Mutating a nanobody against a helix-turn-helix regulator

The starting design is a 114-residue nanobody that sits against two helices, a loop and a strand of its target, a helix-turn-helix transcriptional regulator from Microbacteriaceae. All structures and binding outcomes here are predictions, with no laboratory measurement behind them.

Target sequence (possibly one domain of the protein): MSAPIKPMLMLEPPRRQKTFMGLLTPVQAARSIGVSVPELDAMRVAGNGPAAFALTSRVVRYSPAEVAAWKASQVAS

Starting nanobody: QVQLVESGGGLVQAEGSLRLSCLVSGDISGVYLIGWYRQAPGKQREFVARITALGTINYADSVRGRFTISKDNSKKTLYLQMGSLQPEDTAVYYCRLNYGGGYWGQGTQVTVSS

Residues are numbered sequentially along each chain, not by an antibody scheme. The nanobody's CDR1 and CDR2 loops lie against the target helix bearing Glu66 and Ala69, and reach the target's Pro50 to Phe53. Framework residues Tyr37 and Phe47 meet target Ala46 and Gly47. Arg50 in CDR2 hydrogen-bonds to the backbone of the target loop, and Arg96 in CDR3 to target Asn48. Every mutation is made in the nanobody, on the running best, which at first is this design.

1. Problem: Leu54 in CDR2 packs against the target helix at Ala65, Glu66 and Ala69. Characterise the predicted effect of Leu54 to Gly on binding.

Solution: Unfavourable: predicted binding suffers greatly, and the mutation is dropped. No reliable pose emerges. Glycine has no side chain, so it probably leaves the helix's small nonpolar patch uncovered.

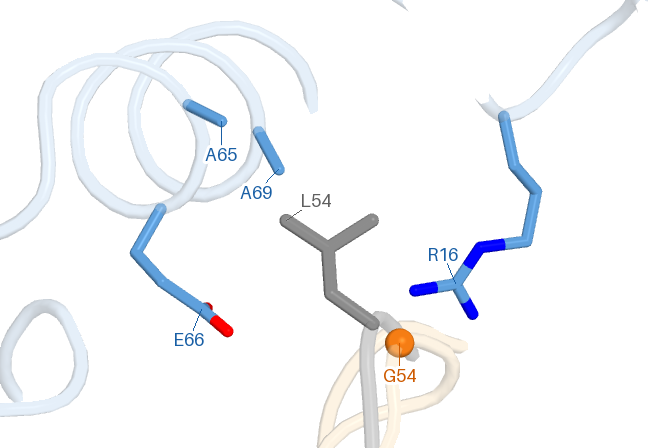
Leu54 to Gly on the earlier pose near target Ala65, Glu66 and Ala69, with the old side chain gray, the new residue orange and target residues blue. Each close-up shows one of several predicted models, with close polar atoms joined by dashes; the text counts only contacts that most of the models share.

2. Problem: Tyr32 in CDR1 rests on target Pro50, Ala69 and Trp70, and hydrogen-bonds to Glu66 and the Ala51 backbone. Is Tyr32 to Leu expected to disrupt association?

Solution: Yes, modelled association is weaker, and tyrosine stays. The complex cannot be placed with confidence. Leucine lacks both the flat ring and the hydroxyl, and either loss could matter.

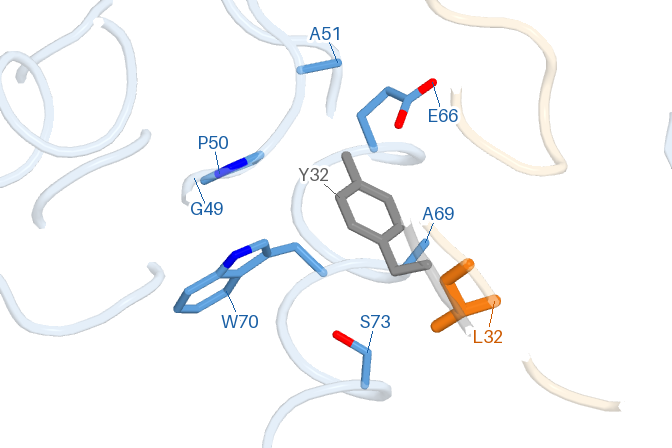
Tyr32 to Leu on the earlier pose, among target Pro50, Ala51, Glu66, Ala69 and Trp70.

3. Problem: Thr56 in CDR2 packs on target Ala51 and Phe53 and hydrogen-bonds to Glu66. Does Thr56 to Ile improve predicted binding?

Solution: No, it makes predicted binding far worse and is discarded. The pose is uncertain. Isoleucine keeps threonine's branched shape but is larger and has no hydroxyl, which likely deprives the Glu66 carboxylate of a partner.

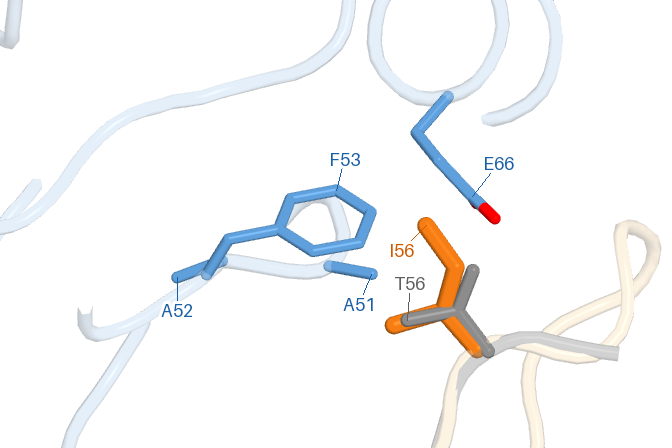
Thr56 to Ile on the earlier pose, beside target Ala51, Phe53 and Glu66.

4. Problem: Thr52 in CDR2 both packs against and hydrogen-bonds to target Glu66, while Gly101 in CDR3 has no steady target contact. Does modelled binding survive Thr52 to Ser with Gly101 to Ser?

Solution: Yes, and it is predicted to improve, making this the running best. Ser52 keeps the hydrogen bond without the packing, Ser101 makes no lasting contact, and nanobody Arg50 now leans on target Gly47. A hydroxyl seems sufficient at position 52, though neither mutation can be credited alone.

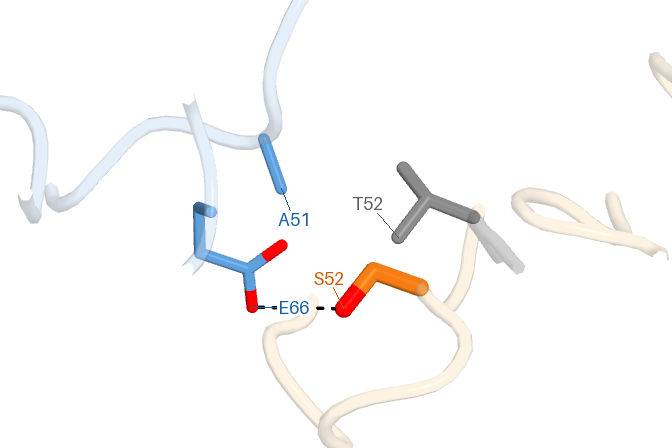
Thr52 to Ser beside target Ala51 and Glu66.

5. Problem: Tyr32 still packs on target Pro50, Ala69 and Trp70 and hydrogen-bonds to Ala51 and Glu66; Leu54 lies on target Ala65 and Glu66. Characterise the predicted effect of Tyr32 to Ser with Leu54 to Met.

Solution: Unfavourable: computed binding suffers, and neither is kept. Met54 preserves leucine's contacts. Ser32 touches target Ala69 and bonds to Ser73 but gives up tyrosine's other partners, while nanobody Tyr37 loses its bond to the target's Ala46 backbone. The missing ring is a plausible cause, although the mutations are not separated.

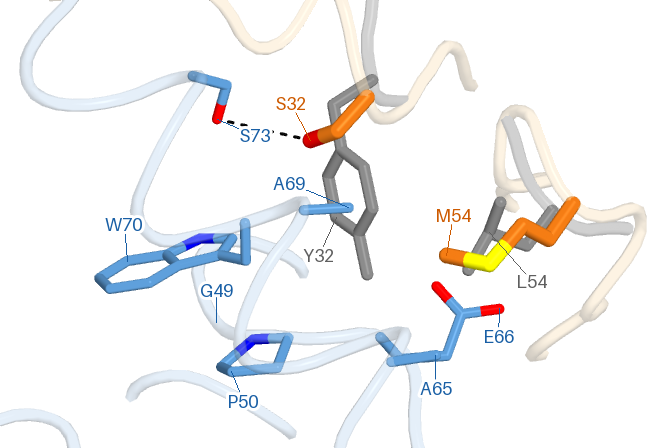
Tyr32 to Ser and Leu54 to Met, with target Pro50, Ala65, Glu66, Ala69, Trp70 and Ser73.

6. Problem: Thr56 contacts target Ala51, Phe53 and Glu66, whereas Asn98 in CDR3 only grazes target Gly47 and Asn48. Is Thr56 to Gly with Asn98 to Tyr expected to disrupt association?

Solution: Yes, severely in the prediction, so both are dropped. No dependable pose is found. Glycine, like isoleucine, removes the hydroxyl at position 56, but the bulky Tyr98 may share the blame.

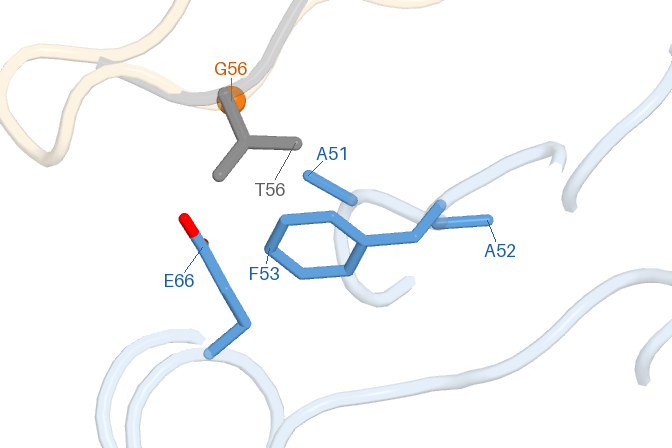
Thr56 to Gly on the earlier pose, near target Ala51, Phe53 and Glu66.

7. Problem: Val31 in CDR1 makes no steady contact with the target. Does Val31 to Pro improve predicted binding?

Solution: Yes, predicted binding improves, and this becomes the running best. Pro31 packs on target Ala69 and Ala72, nanobody Leu33 meets target Trp70, and nanobody Gly100 forms a backbone-to-backbone hydrogen bond with target Ser73. Tyr32 loses its contacts with target Pro50 and Ala51 and a hydrogen bond to Glu66. The new grip along the helix apparently outweighs these losses.

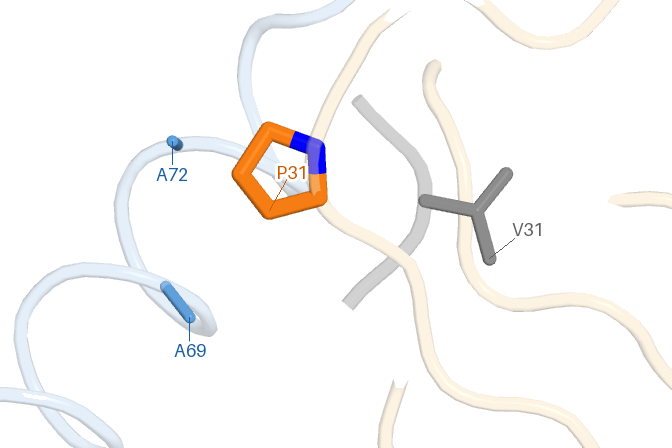
Val31 to Pro by target Ala69 and Ala72, with the old binder laid onto the new pose.

8. Problem: Gly100 in CDR3 now bonds through its backbone to that of target Ser73. Does modelled binding survive Gly100 to Arg?

Solution: No, it is predicted to weaken sharply, and glycine stays. Arg100 merely brushes target Ser73 and Val75 to Ser77, without the backbone bond. Nanobody Tyr99 leaves target Ala76, though Arg50 gains a bond to the target's Pro50 backbone. Glycine probably permits a close approach or backbone shape that arginine cannot.

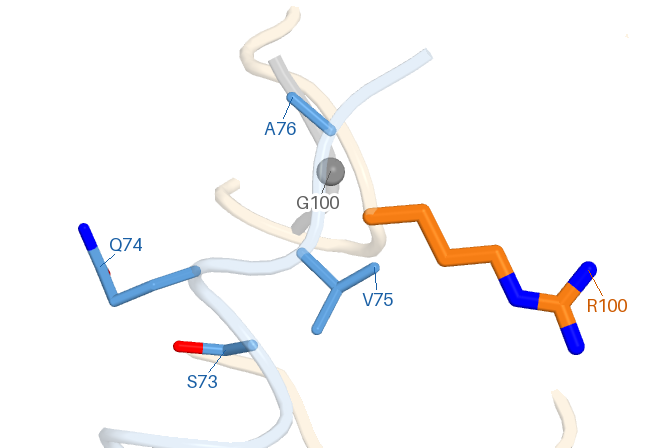
Gly100 to Arg beside target Ser73, Gln74, Val75 and Ala76.

9. Problem: Gly55 in CDR2 has no steady target contact. Characterise the predicted effect of Gly55 to Asp.

Solution: Unfavourable: computed binding suffers greatly, and the mutation is discarded. Asp55 also stays clear of the target, and nanobody Tyr37 and Arg50 even gain bonds to target backbone, so contacts do not explain the result. The turn between Leu54 and Thr56 may need glycine's flexibility.

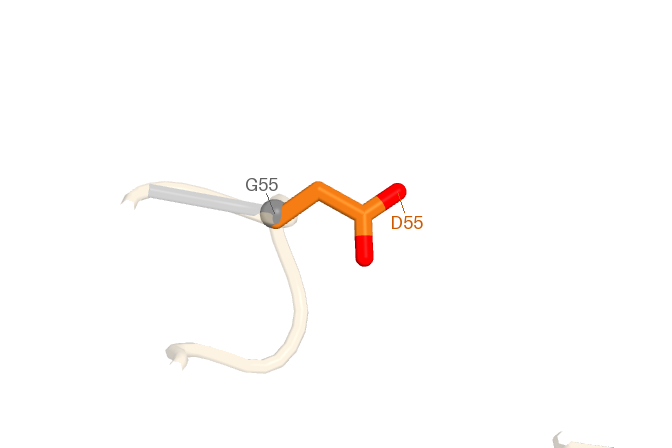
Gly55 to Asp, with no target residue close enough to draw.

10. Problem: Gly100 retains its backbone bond to target Ser73. Is Gly100 to Thr expected to disrupt association?

Solution: Yes, modelled association is badly disrupted, and the running best stands. The pose cannot be trusted. Threonine is much smaller than arginine and uncharged, which suggests that the trouble lies in losing glycine itself.

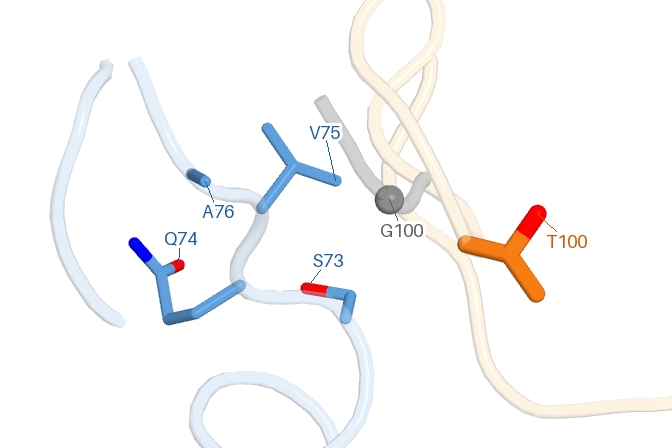
Gly100 to Thr near target Ser73, Gln74, Val75 and Ala76.

11. Problem: Pro31 lies against target Ala69 and Ala72. Does Pro31 to Ile improve predicted binding?

Solution: Yes, the prediction improves, and Ile31 joins the running best. It covers the same two alanines, while nanobody Leu33 and Arg50 stop packing on target Trp70 and Gly47, respectively. The contacts alone do not account for the gain. Isoleucine may fit this nonpolar face better, and proline's rigidity appears unnecessary.

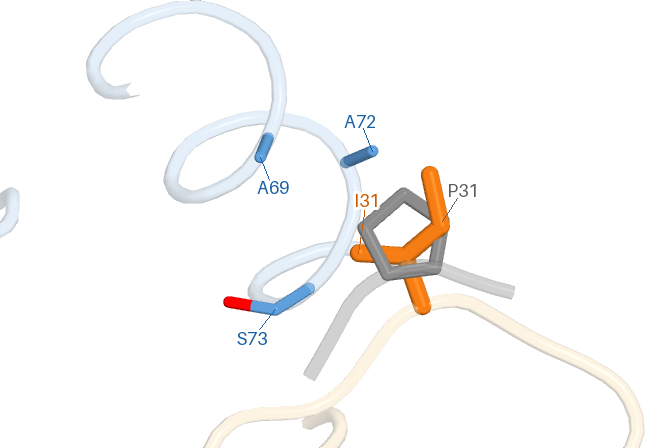
Pro31 to Ile against target Ala69, Ala72 and Ser73.

12. Problem: With Ile31 in place, Gly100 still bonds to the backbone of target Ser73. Does modelled binding survive Gly100 to Arg in this setting?

Solution: No, it is predicted to weaken greatly, and the mutation is dropped. The pose shifts, leaving Arg100 just grazing target Gln74 and Ser77. Tyr32 regains contacts with target Pro50, Ala51 and Glu66, but Ile31 comes off both alanines. The Ser73 bond may help seat CDR1 on the helix.

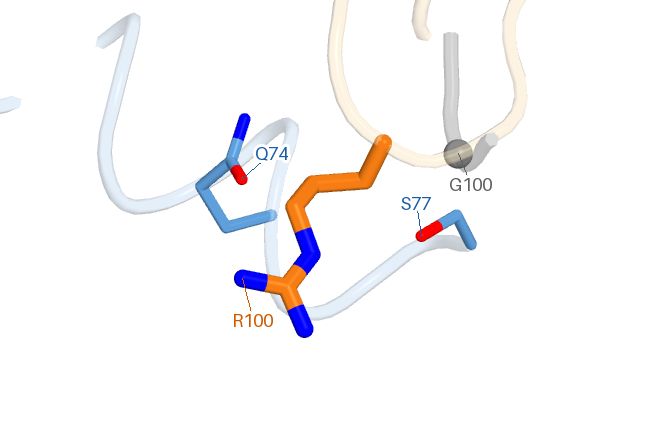
Gly100 to Arg near target Gln74 and Ser77, with the old binder laid onto the new pose.

13. Problem: Ile57 in CDR2 makes no lasting contact with the target. Characterise the predicted effect of Ile57 to Thr.

Solution: Unfavourable: computed binding falls steeply, so isoleucine stays. Thr57 only skims target Ala52, and nanobody Tyr37 gains a bond to the target's Ala46 backbone; neither explains the fall. Isoleucine may brace CDR2 from within the nanobody.

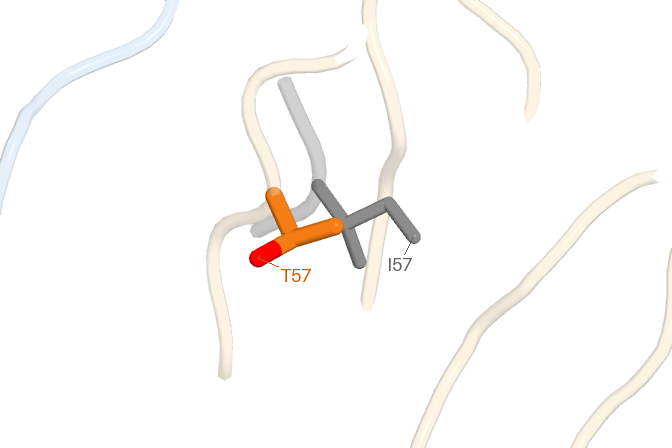
Ile57 to Thr, with no target residue near enough to show.

14. Problem: Leu33 in CDR1 lightly touches target Ser73, whose backbone bonds to Gly100. Is Leu33 to Asn with Gly100 to Arg expected to disrupt association?

Solution: Yes, modelled association is much weaker, and neither is kept. Asn33 grazes target Trp70 and Ser73, and Arg100 grazes Ala76 and Ser77. Nanobody Tyr37 and Leu54 gain contacts with target Ala46 and Ala69, respectively, but the Ser73 backbone bond is gone. Arg100 alone is very costly, so this design says little about Asn33.

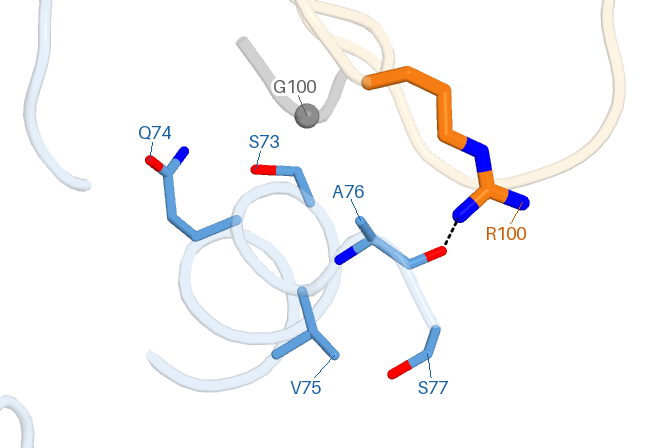
Gly100 to Arg alongside target Ser73 through Ser77.

15. Problem: Gly100 bonds to target Ser73, while Gly102 in CDR3 has no steady target contact. Does Gly100 to Arg with Gly102 to Asp improve predicted binding?

Solution: No, it makes predicted binding worse, and both are dropped. Arg100 trades the backbone bond for packing on target Ala76 and Ser77. Ile31 leaves both target alanines, although nanobody Tyr37, Arg50 and Leu54 each gain a contact. The penalty is milder than with Arg100 alone, so Asp102, which makes no steady contact, may help indirectly, perhaps by offsetting the charge.

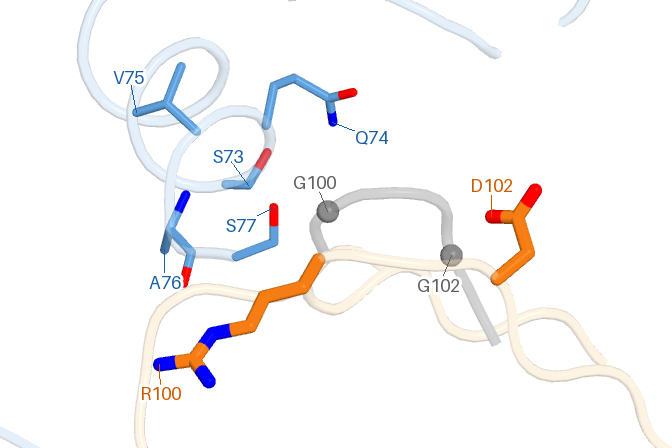
Gly100 to Arg and Gly102 to Asp, with target Ser73 through Ser77.

16. Problem: Tyr32 now only brushes target Ser73, while Asn58 in CDR2 packs on target Ala52 and hydrogen-bonds to its backbone. Does modelled binding survive Tyr32 to Phe with Asn58 to Asp?

Solution: No, it is predicted to weaken severely, and the pair is discarded. No credible pose results. Aspartate cannot donate a hydrogen bond as asparagine's amide can, which may break the link to Ala52, but the loss of tyrosine's hydroxyl could also contribute.

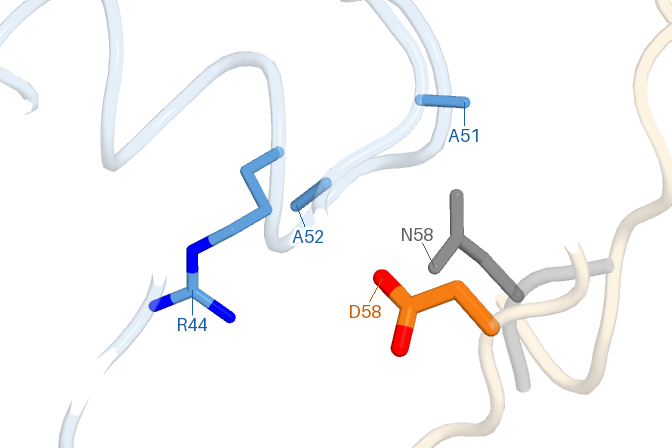
Asn58 to Asp near target Arg44, Ala51 and Ala52.

17. Problem: Leu33 makes only glancing contact with target Ser73. Characterise the predicted effect of Leu33 to Asn on its own.

Solution: Unfavourable: computed binding suffers greatly, and leucine stays. Asn33 skims target Trp70 and Ser73. Ile31 loses target Ala72, Gly100 loses its Ser73 bond, and Arg50 trades target Gly47 for Pro50 and Ala51, while Tyr37 gains a bond to target Ala46. Leucine's nonpolar bulk probably helps position the surrounding loops.

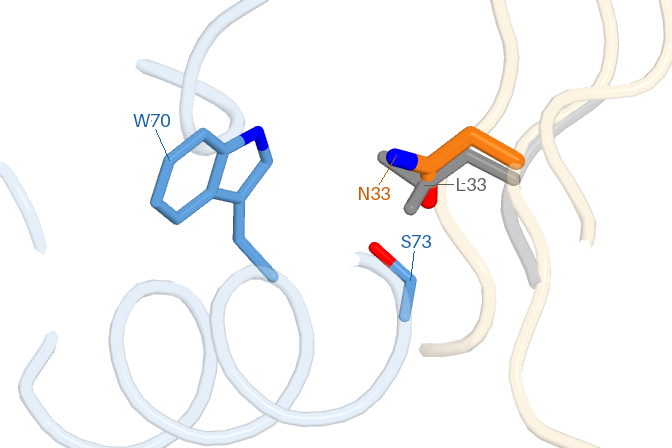
Leu33 to Asn beside target Trp70 and Ser73.

18. Problem: Ala53 in CDR2 has no steady target contact. Is Ala53 to Ser expected to disrupt association?

Solution: Yes, modelled association is far weaker, and the mutation is dropped. The pose is too uncertain for contacts to offer an explanation. An added hydroxyl might disturb the loop that presents Ser52 and Leu54.

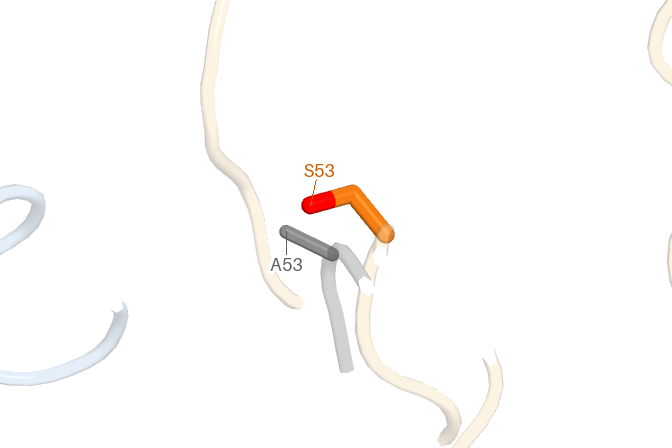
Ala53 to Ser, with no target residue within drawing range.

The best design overall is design 11, which carries Val31 to Ile, Thr52 to Ser and Gly101 to Ser. It has a confidently modelled interface and is predicted to bind far better than the start.

Final nanobody: QVQLVESGGGLVQAEGSLRLSCLVSGDISGIYLIGWYRQAPGKQREFVARISALGTINYADSVRGRFTISKDNSKKTLYLQMGSLQPEDTAVYYCRLNYGSGYWGQGTQVTVSS

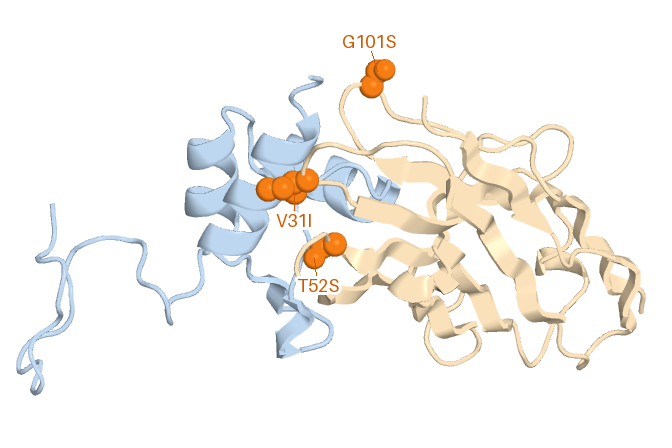
The final complex, with the target pale blue, the nanobody pale orange and side chains that differ from the start as orange spheres.

Against this target, the predictions favor nonpolar cover for the helix: isoleucine at nanobody position 31 over target Ala69 and Ala72, and leucine at 54 over Ala65 and Glu66. They favor small hydroxyl-bearing residues around target Glu66, namely Ser52 and Thr56, with the latter also resting on target Ala51 and Phe53. Target backbone supplies further anchors: Gly47 for nanobody Tyr37 and Arg50, Gly49 for Arg50, Ala52 for Asn58, and Ser73 for Gly100. Nanobody Phe47 packs on target Ala46 and Gly47, though it, Tyr37 and Arg50 are never varied.

The predictions disfavor replacing the nanobody's Gly100, stripping the side chain from position 54 or removing the hydroxyl at 56. No design that replaces Tyr32 comes out ahead. They also favor keeping Leu33, Ala53, Gly55 and Ile57, where a more polar residue is computed to be very costly despite little or no direct contact with the target.